User: Which surface of this bacterial RidA family protein does the nanobody cover?

Target: MTNLKAPTPVGPYSMFRYLSNKTNWTMAGSIPIDPLSGKLNNDTVEDEVNQVFDNIEAVLAENDKTLKDIGKFTVFLMDLSYTPLVNAEIEKRIKGAYPARSTIQVAGLPMGSRVEIECLG

Starting nanobody: QVQLVESGGGMVQPGGSLRLSCAASGFLIRGFNLSWVRRAPGKGPEWVSTIQVHGTRTNYADSVKGRFTISRDNAKNTLYLQMNSLKPEDTALYYCAAISMQRMLAHWGQGTQVTVSS

In silico complex, binder last:
Amino acid sequence: MTNLKAPTPVGPYSMFRYLSNKTNWTMAGSIPIDPLSGKLNNDTVEDEVNQVFDNIEAVLAENDKTLKDIGKFTVFLMDLSYTPLVNAEIEKRIKGAYPARSTIQVAGLPMGSRVEIECLG
Amino acid sequence: QVQLVESGGGMVQPGGSLRLSCAASGFLIRGFNLSWVRRAPGKGPEWVSTIQVHGTRTNYADSVKGRFTISRDNAKNTLYLQMNSLKPEDTALYYCAAISMQRMLAHWGQGTQVTVSS
């Protein structure tokens, strides 16, 4: 009764999944969707990066994990010049023992996002 | 059985203060982004404030910045909104929402009325 009838569209993927060993896990790539509005938080690339990390932390917390549980980031950017913004946000939120990482320039991202980040651990 | 219940509303004079609470049952708030949204008479919903899952980031609508403070107490499973320097324009029904990024949905409370008048 208290839930809104605007259900979240579910594509054919999970946001978080344990691997077959039931210990290690992976996440879908996160884009800068504002979870209340369902729209991108994309006035600036810095806003996109901040929102992506907030979304990652939220999914991890639902699964009793924190950013410290991440083993690897894969960072998809529309332009590699955005890399310093991602670096700054990682340094701000993670204090040492940084995850492994790949950073890749792509031709396009969902919904016109400029930043997408997937995680595994 | 997932439920959010707001309380702490009431009537207050301009310049006064109120503290709203939103108590959750049926789930633990510590894994959720939490928001306050208000609906003034004759108007659509207006976002007020959000606190991120770990409590380290907060955002406010321009109309309430410096006057309202959002907080969470995960041990008490409760979200708060401290409202200071209240204005007649703050008169509204205030709702809390808990947002699941994993399920891409929000749970809403029933609302608590805040009335600011002379």

Model: The modelled site follows a helix from about D47 to N63, together with the loop around P35 and the target's N-terminal stretch. The starting nanobody has no reliable placement there. All structures and outcomes here are computed, and only experiments could confirm them. Numbering is sequential along each chain, with no antibody scheme.

User: What does L105T in CDR3 do?

Model: It ranks better and becomes the current lead. The nanobody now has a credible placement, with T105 just brushing target A6 and P7. Such faint contact does not explain the gain.

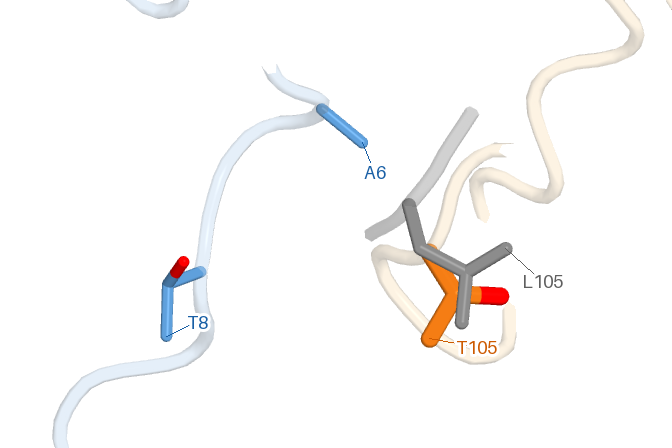
L105T near target A6 and T8, with the old side chain gray, the new one orange and target residues blue. These views use one predicted model apiece and draw its polar contacts as dashes; some don't hold up in repeat predictions, and the text doesn't count them.

User: And G31R in CDR1?

Model: This is a large predicted gain, and it is carried forward. Glycine only grazes target A58, A61 and E62. Arginine rests against A61 and E62, forms a backbone-to-backbone hydrogen bond with E62 and makes a salt bridge to D64. A long, positive side chain probably suits this acidic end of the helix. Elsewhere, binder R39 meets target M1, while binder H54 loses its hydrogen bond to E57.

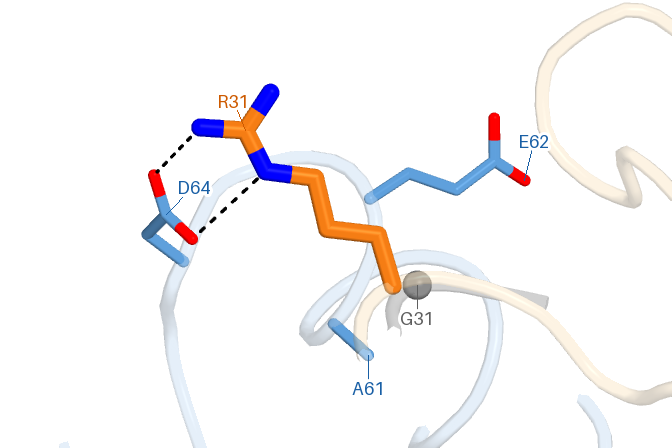
G31R with target A61, E62 and D64.

User: How does V53I in CDR2 fare?

Model: It ranks worse, so valine stays. Both side chains lie against target E57 and A61. Binder M104 gains contact with target T8, but binder Q52 comes away from D54, so the extra bulk may disturb its neighbour.

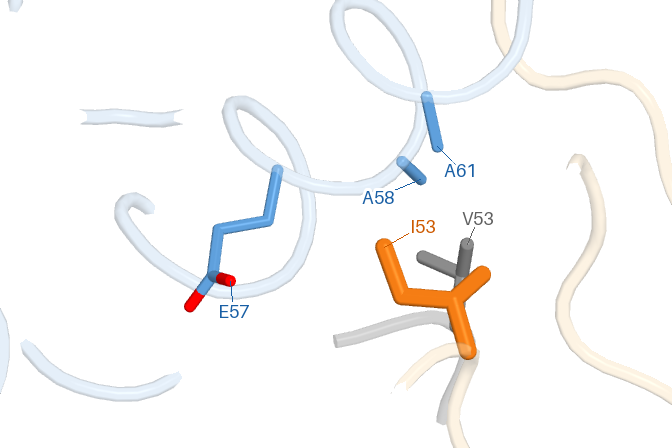
V53I beside target E57, A58 and A61.

User: What about Q102R in CDR3?

Model: That candidate is far inferior by the score. Glutamine touches target M15 and hydrogen-bonds to N63, while its backbone bonds to E62. Arginine keeps both bonds but leans on E62 in place of M15. Despite the nearby acid, its length or charge may fit this spot poorly.

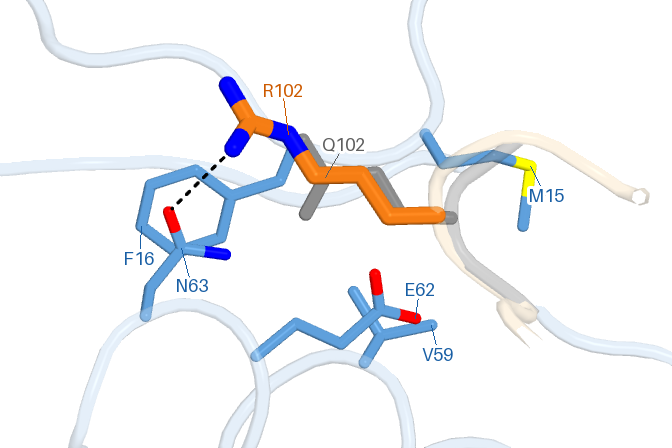
Q102R among target M15, F16, E62 and N63.

User: And V53T together with Q102F?

Model: The pair ranks far worse, and the nanobody can no longer be placed reliably. Threonine puts a hydroxyl where valine meets target E57 and A61, and phenylalanine cannot supply glutamine's hydrogen bond to N63. Either substitution, or both, could be responsible.

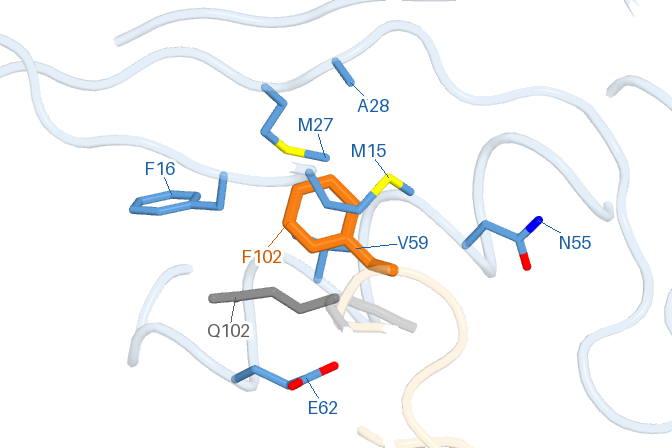
Q102F laid onto the earlier design's pose, near target M15, F16, V59 and E62.

User: What happens with R57T in CDR2?

Model: It brings a large predicted loss, again with no dependable placement. Arginine forms a salt bridge with target D54, although it also sits near the positive R93. Threonine is short and neutral, so the result suggests that arginine's reach and charge pairing outweigh that repulsion.

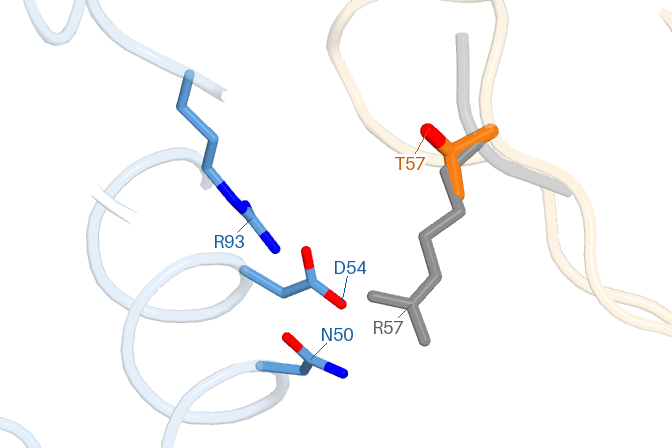
R57T laid onto the earlier design's pose, near target N50, D54 and R93.

User: How about R31K with Q102A?

Model: This ranks worse, and the current lead stands. Lysine keeps the contacts with target A61 and E62 and the D64 salt bridge, but lacks the backbone bond to E62. Alanine sits against E62 and retains its own backbone bond there, while losing M15 and N63. Binder R39 also leaves target M1. The cost cannot be assigned to either substitution alone.

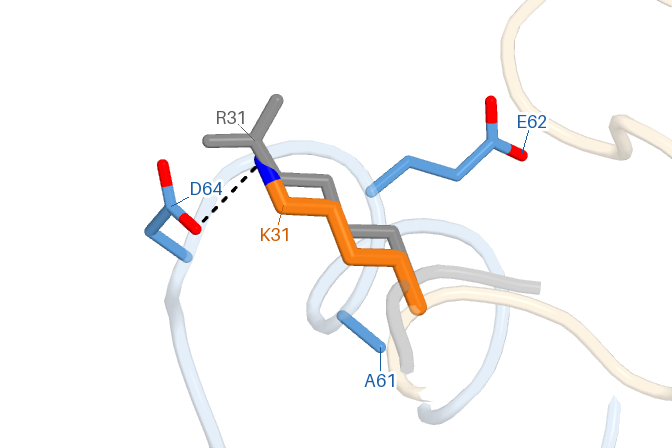
R31K with target A61, E62 and D64.

User: What does N33I in CDR1 do?

Model: It is superior by the score and becomes the current lead. Asparagine hardly reaches target A58, whereas isoleucine settles against it, plausibly because a nonpolar side chain suits alanine's methyl group. Binder R57, M101 and M104 also gain packing against target D54, V59 and T8, respectively.

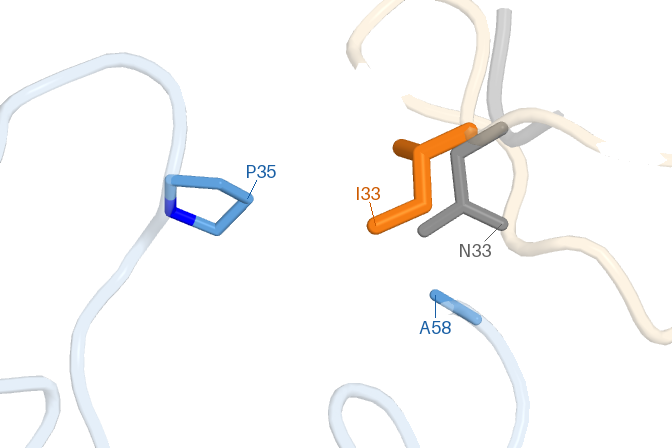
N33I beside target P35 and A58.

User: And its neighbour, F32Y?

Model: The ranking is essentially unchanged, so phenylalanine stays. Either ring lies against target E62, and the hydroxyl adds no evident bond. A new contact between binder W108 and target T2 brings no clear benefit.

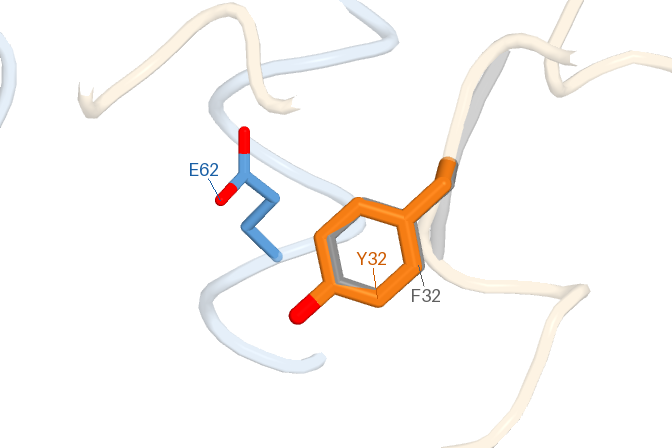
F32Y beside target E62.

User: What about I33V with S35G, both in CDR1?

Model: Together they give a predicted gain, and both are carried forward. Position 33 shifts from target A58 to P35, while glycine, like serine, only skims L36. Binder framework residues V37 and W47 now reach target L36 and S37, so smaller side chains may let that loop sit closer. Binder R31 gains a hydrogen bond to the E62 backbone but leaves A61, and binder V53 leaves E57.

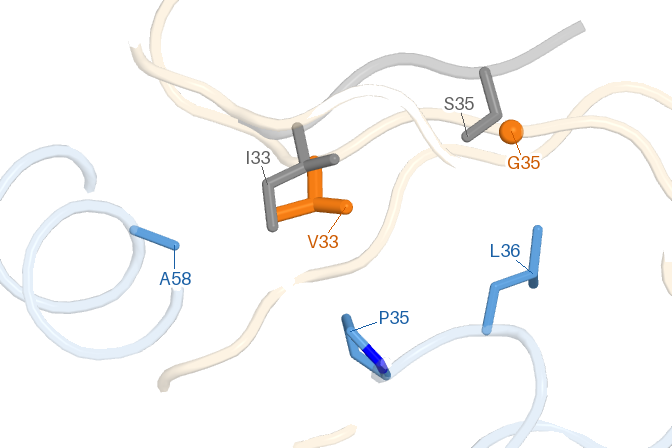
I33V and S35G with target P35, L36 and A58.

User: How do V53I and R57Y fare together?

Model: They are inferior by the score. Isoleucine adds target E57 to valine's contact with A58. Tyrosine still lies along N50 and D54, touches R93 and hydrogen-bonds to K92, but gives up the D54 salt bridge. That loss may matter, although V53I already ranks worse alone in an earlier background.

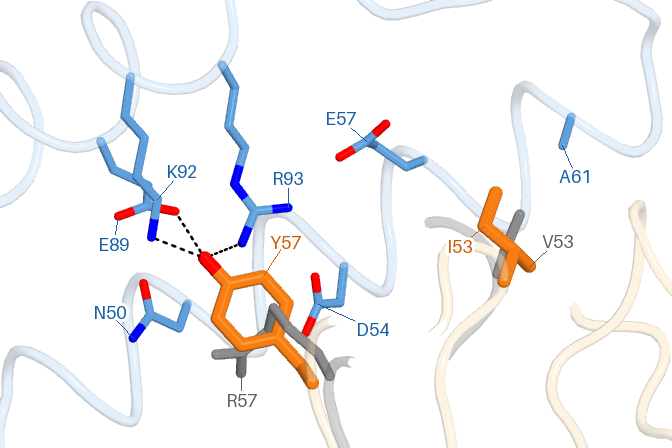
R57Y and V53I with target N50, D54, E57, K92 and R93.

User: And R31Y with A106I in CDR3?

Model: This candidate is about level with the current lead and is not kept. Tyrosine rests on target A61, giving up arginine's links to E62 and D64. Isoleucine reaches P7, where alanine only grazes A6. Binder A97 and Q102 gain contact with target L36 and E62, while binder M104 and W108 lose contacts along the target's N-terminal stretch. These changes may offset each other.

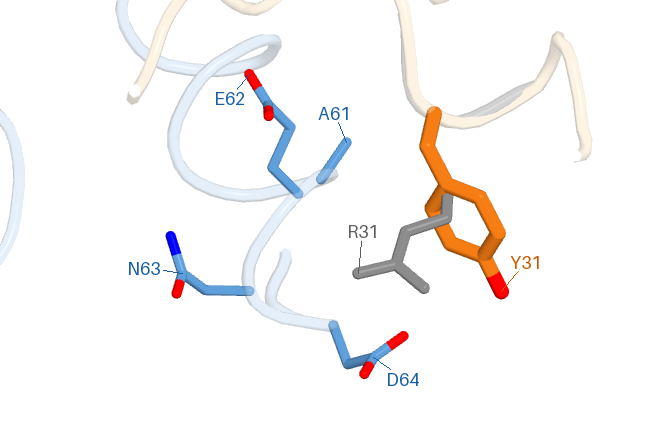
R31Y near target A61, E62, N63 and D64.

User: What does V33I do by itself?

Model: It ranks about the same, so valine remains. Isoleucine spans target P35 and A58, where valine meets only P35. Binder R31 trades its E62 hydrogen bond for contact with A61, and binder M101 and M104 leave V59 and P9. The tie points to S35G as the source of the earlier paired gain.

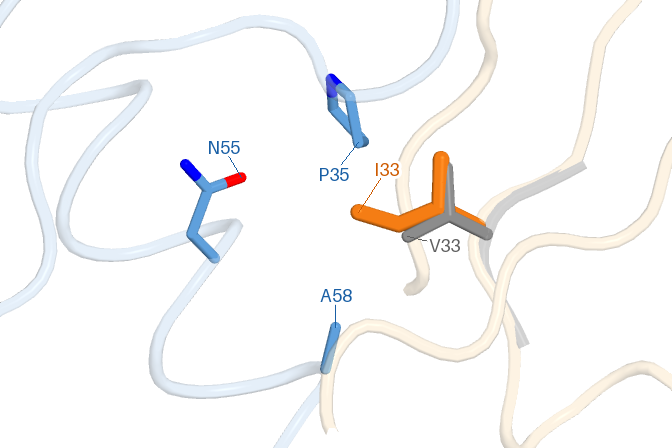
V33I with target P35, N55 and A58.

User: What about G35V with Q102V?

Model: The result is a predicted loss. Position 35 still only brushes target L36, but binder V33 and W47 come away from P35 and S37. Valine at 102 keeps the backbone bond to E62 and rests on V59 and E62, giving up F16 and the N63 hydrogen bond. Both sites could contribute.

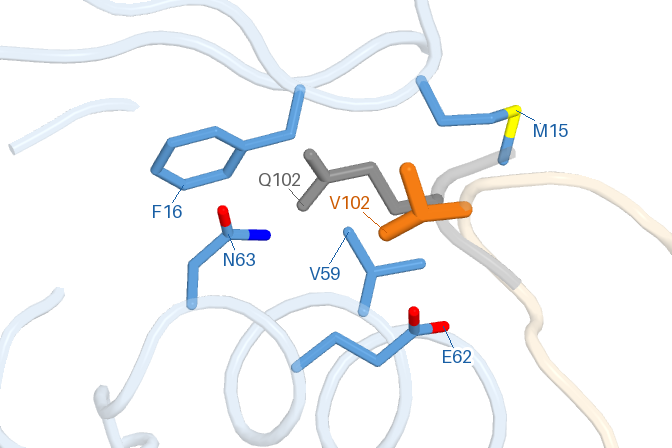
Q102V among target F16, V59, E62 and N63.

User: And G35S alone?

Model: It ranks worse, so glycine stays. Neither residue makes much contact with target L36, yet with serine, binder V33 and V37 lose P35 and L36. Binder R31 also swaps its E62 hydrogen bond for contact with A61. Glycine's value seems to be the room it leaves for its neighbours to meet the loop.

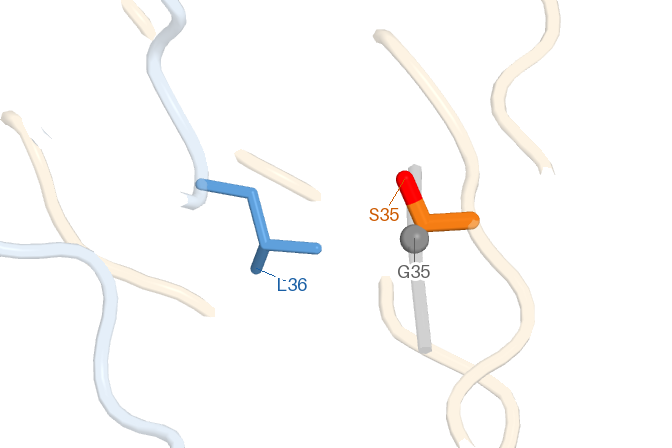
G35S beside target L36.

User: How does V33I fare with Q52N in CDR2?

Model: The pair ranks better and becomes the current lead. Isoleucine again adds target A58 to P35, and binder R31 again exchanges its E62 hydrogen bond for A61. Asparagine keeps glutamine's contact with target D54 and adds a hydrogen bond to it. Since V33I alone is neutral, Q52N probably supplies the gain, its shorter side chain placing the amide better.

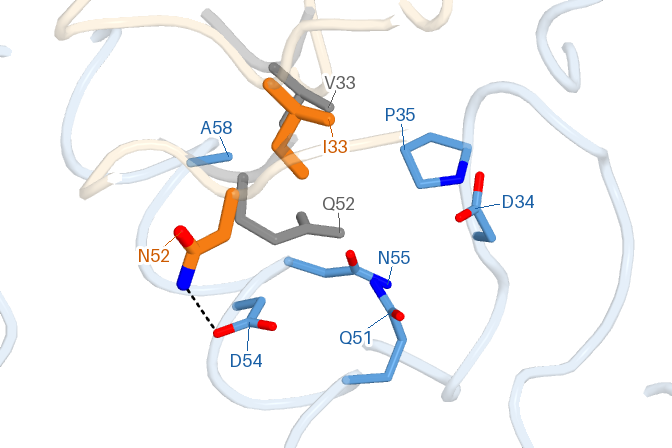
V33I and Q52N with target P35, D54 and A58.

User: What happens with G35W?

Model: By the score it is far inferior. Tryptophan presses against target P35 and L36, where glycine scarcely touches, but binder I33, V37 and W47 lose their contacts with that loop. The ring probably acts as a wedge. A new salt bridge from binder R30 to D64 does not compensate, nor do binder V53's added contacts with E57 and A61.

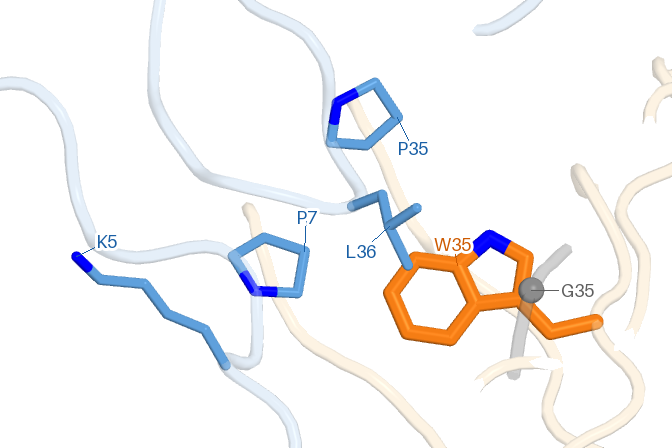
G35W near target K5, P7, P35 and L36.

User: And R31K with M101V in CDR3?

Model: There is no clear predicted change, and the current lead stays. Lysine preserves the contact with target A61 and the D64 salt bridge, and also touches E62. Valine retains methionine's contacts with P35, A58 and V59 and its backbone bond to E62, losing only N55. The pair seems tolerated because it conserves charge at one site and nonpolar packing at the other.

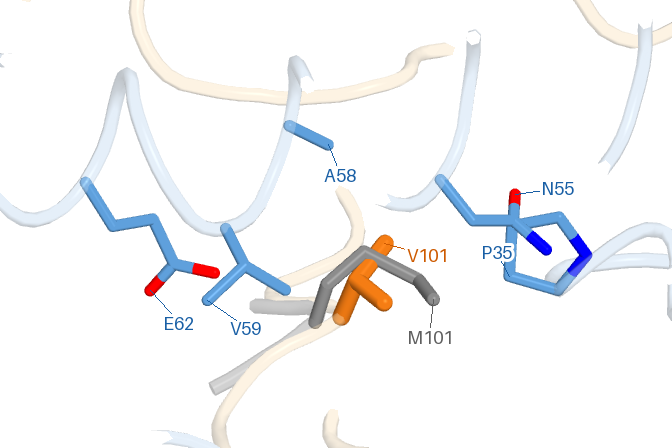
M101V among target P35, N55, A58, V59 and E62.

User: Which candidate is best overall?

Model: The one carrying G31R, N33I, S35G, Q52N and L105T. It ranks far better than the start and has a confidently predicted interface.

Its sequence: QVQLVESGGGMVQPGGSLRLSCAASGFLIRRFILGWVRRAPGKGPEWVSTINVHGTRTNYADSVKGRFTISRDNAKNTLYLQMNSLKPEDTALYYCAAISMQRMTAHWGQGTQVTVSS

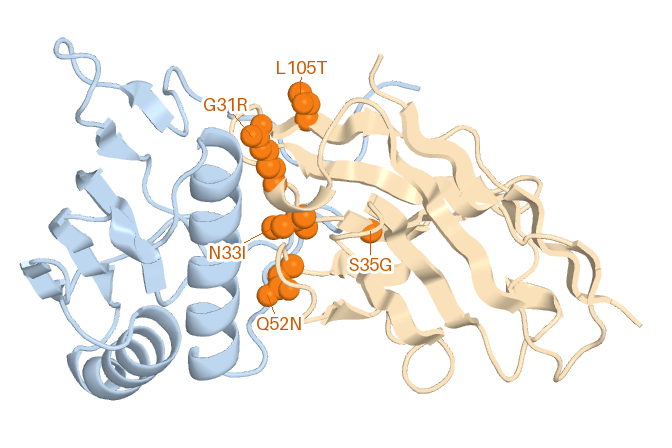
The whole complex, with the target pale blue, the binder pale orange and side chains that differ from the start as orange spheres.

User: What does this target want from a binder?

Model: The predictions favor charged and polar partners for the acids along its helix. Binder R31 pairs with target D64, R57 and N52 engage D54, and H54 bonds to E57. CDR3 holds target E62 through S100 and the backbone of residues 101 and 102, while Q102 bonds to N63. Position 31 has some latitude, since lysine and tyrosine each appear in a pair that ties.

They also favor nonpolar side chains at binder 33 and 101, over target P35 and A58. Glycine at 35 appears to let framework V37 and W47 meet the loop at L36 and S37.

The changes to avoid, on these predictions, are adding a side chain at 35, enlarging V53 to isoleucine, shortening R57 to threonine and putting arginine at 102. Every candidate that replaces Q102 ranks lower, although only arginine is tested alone.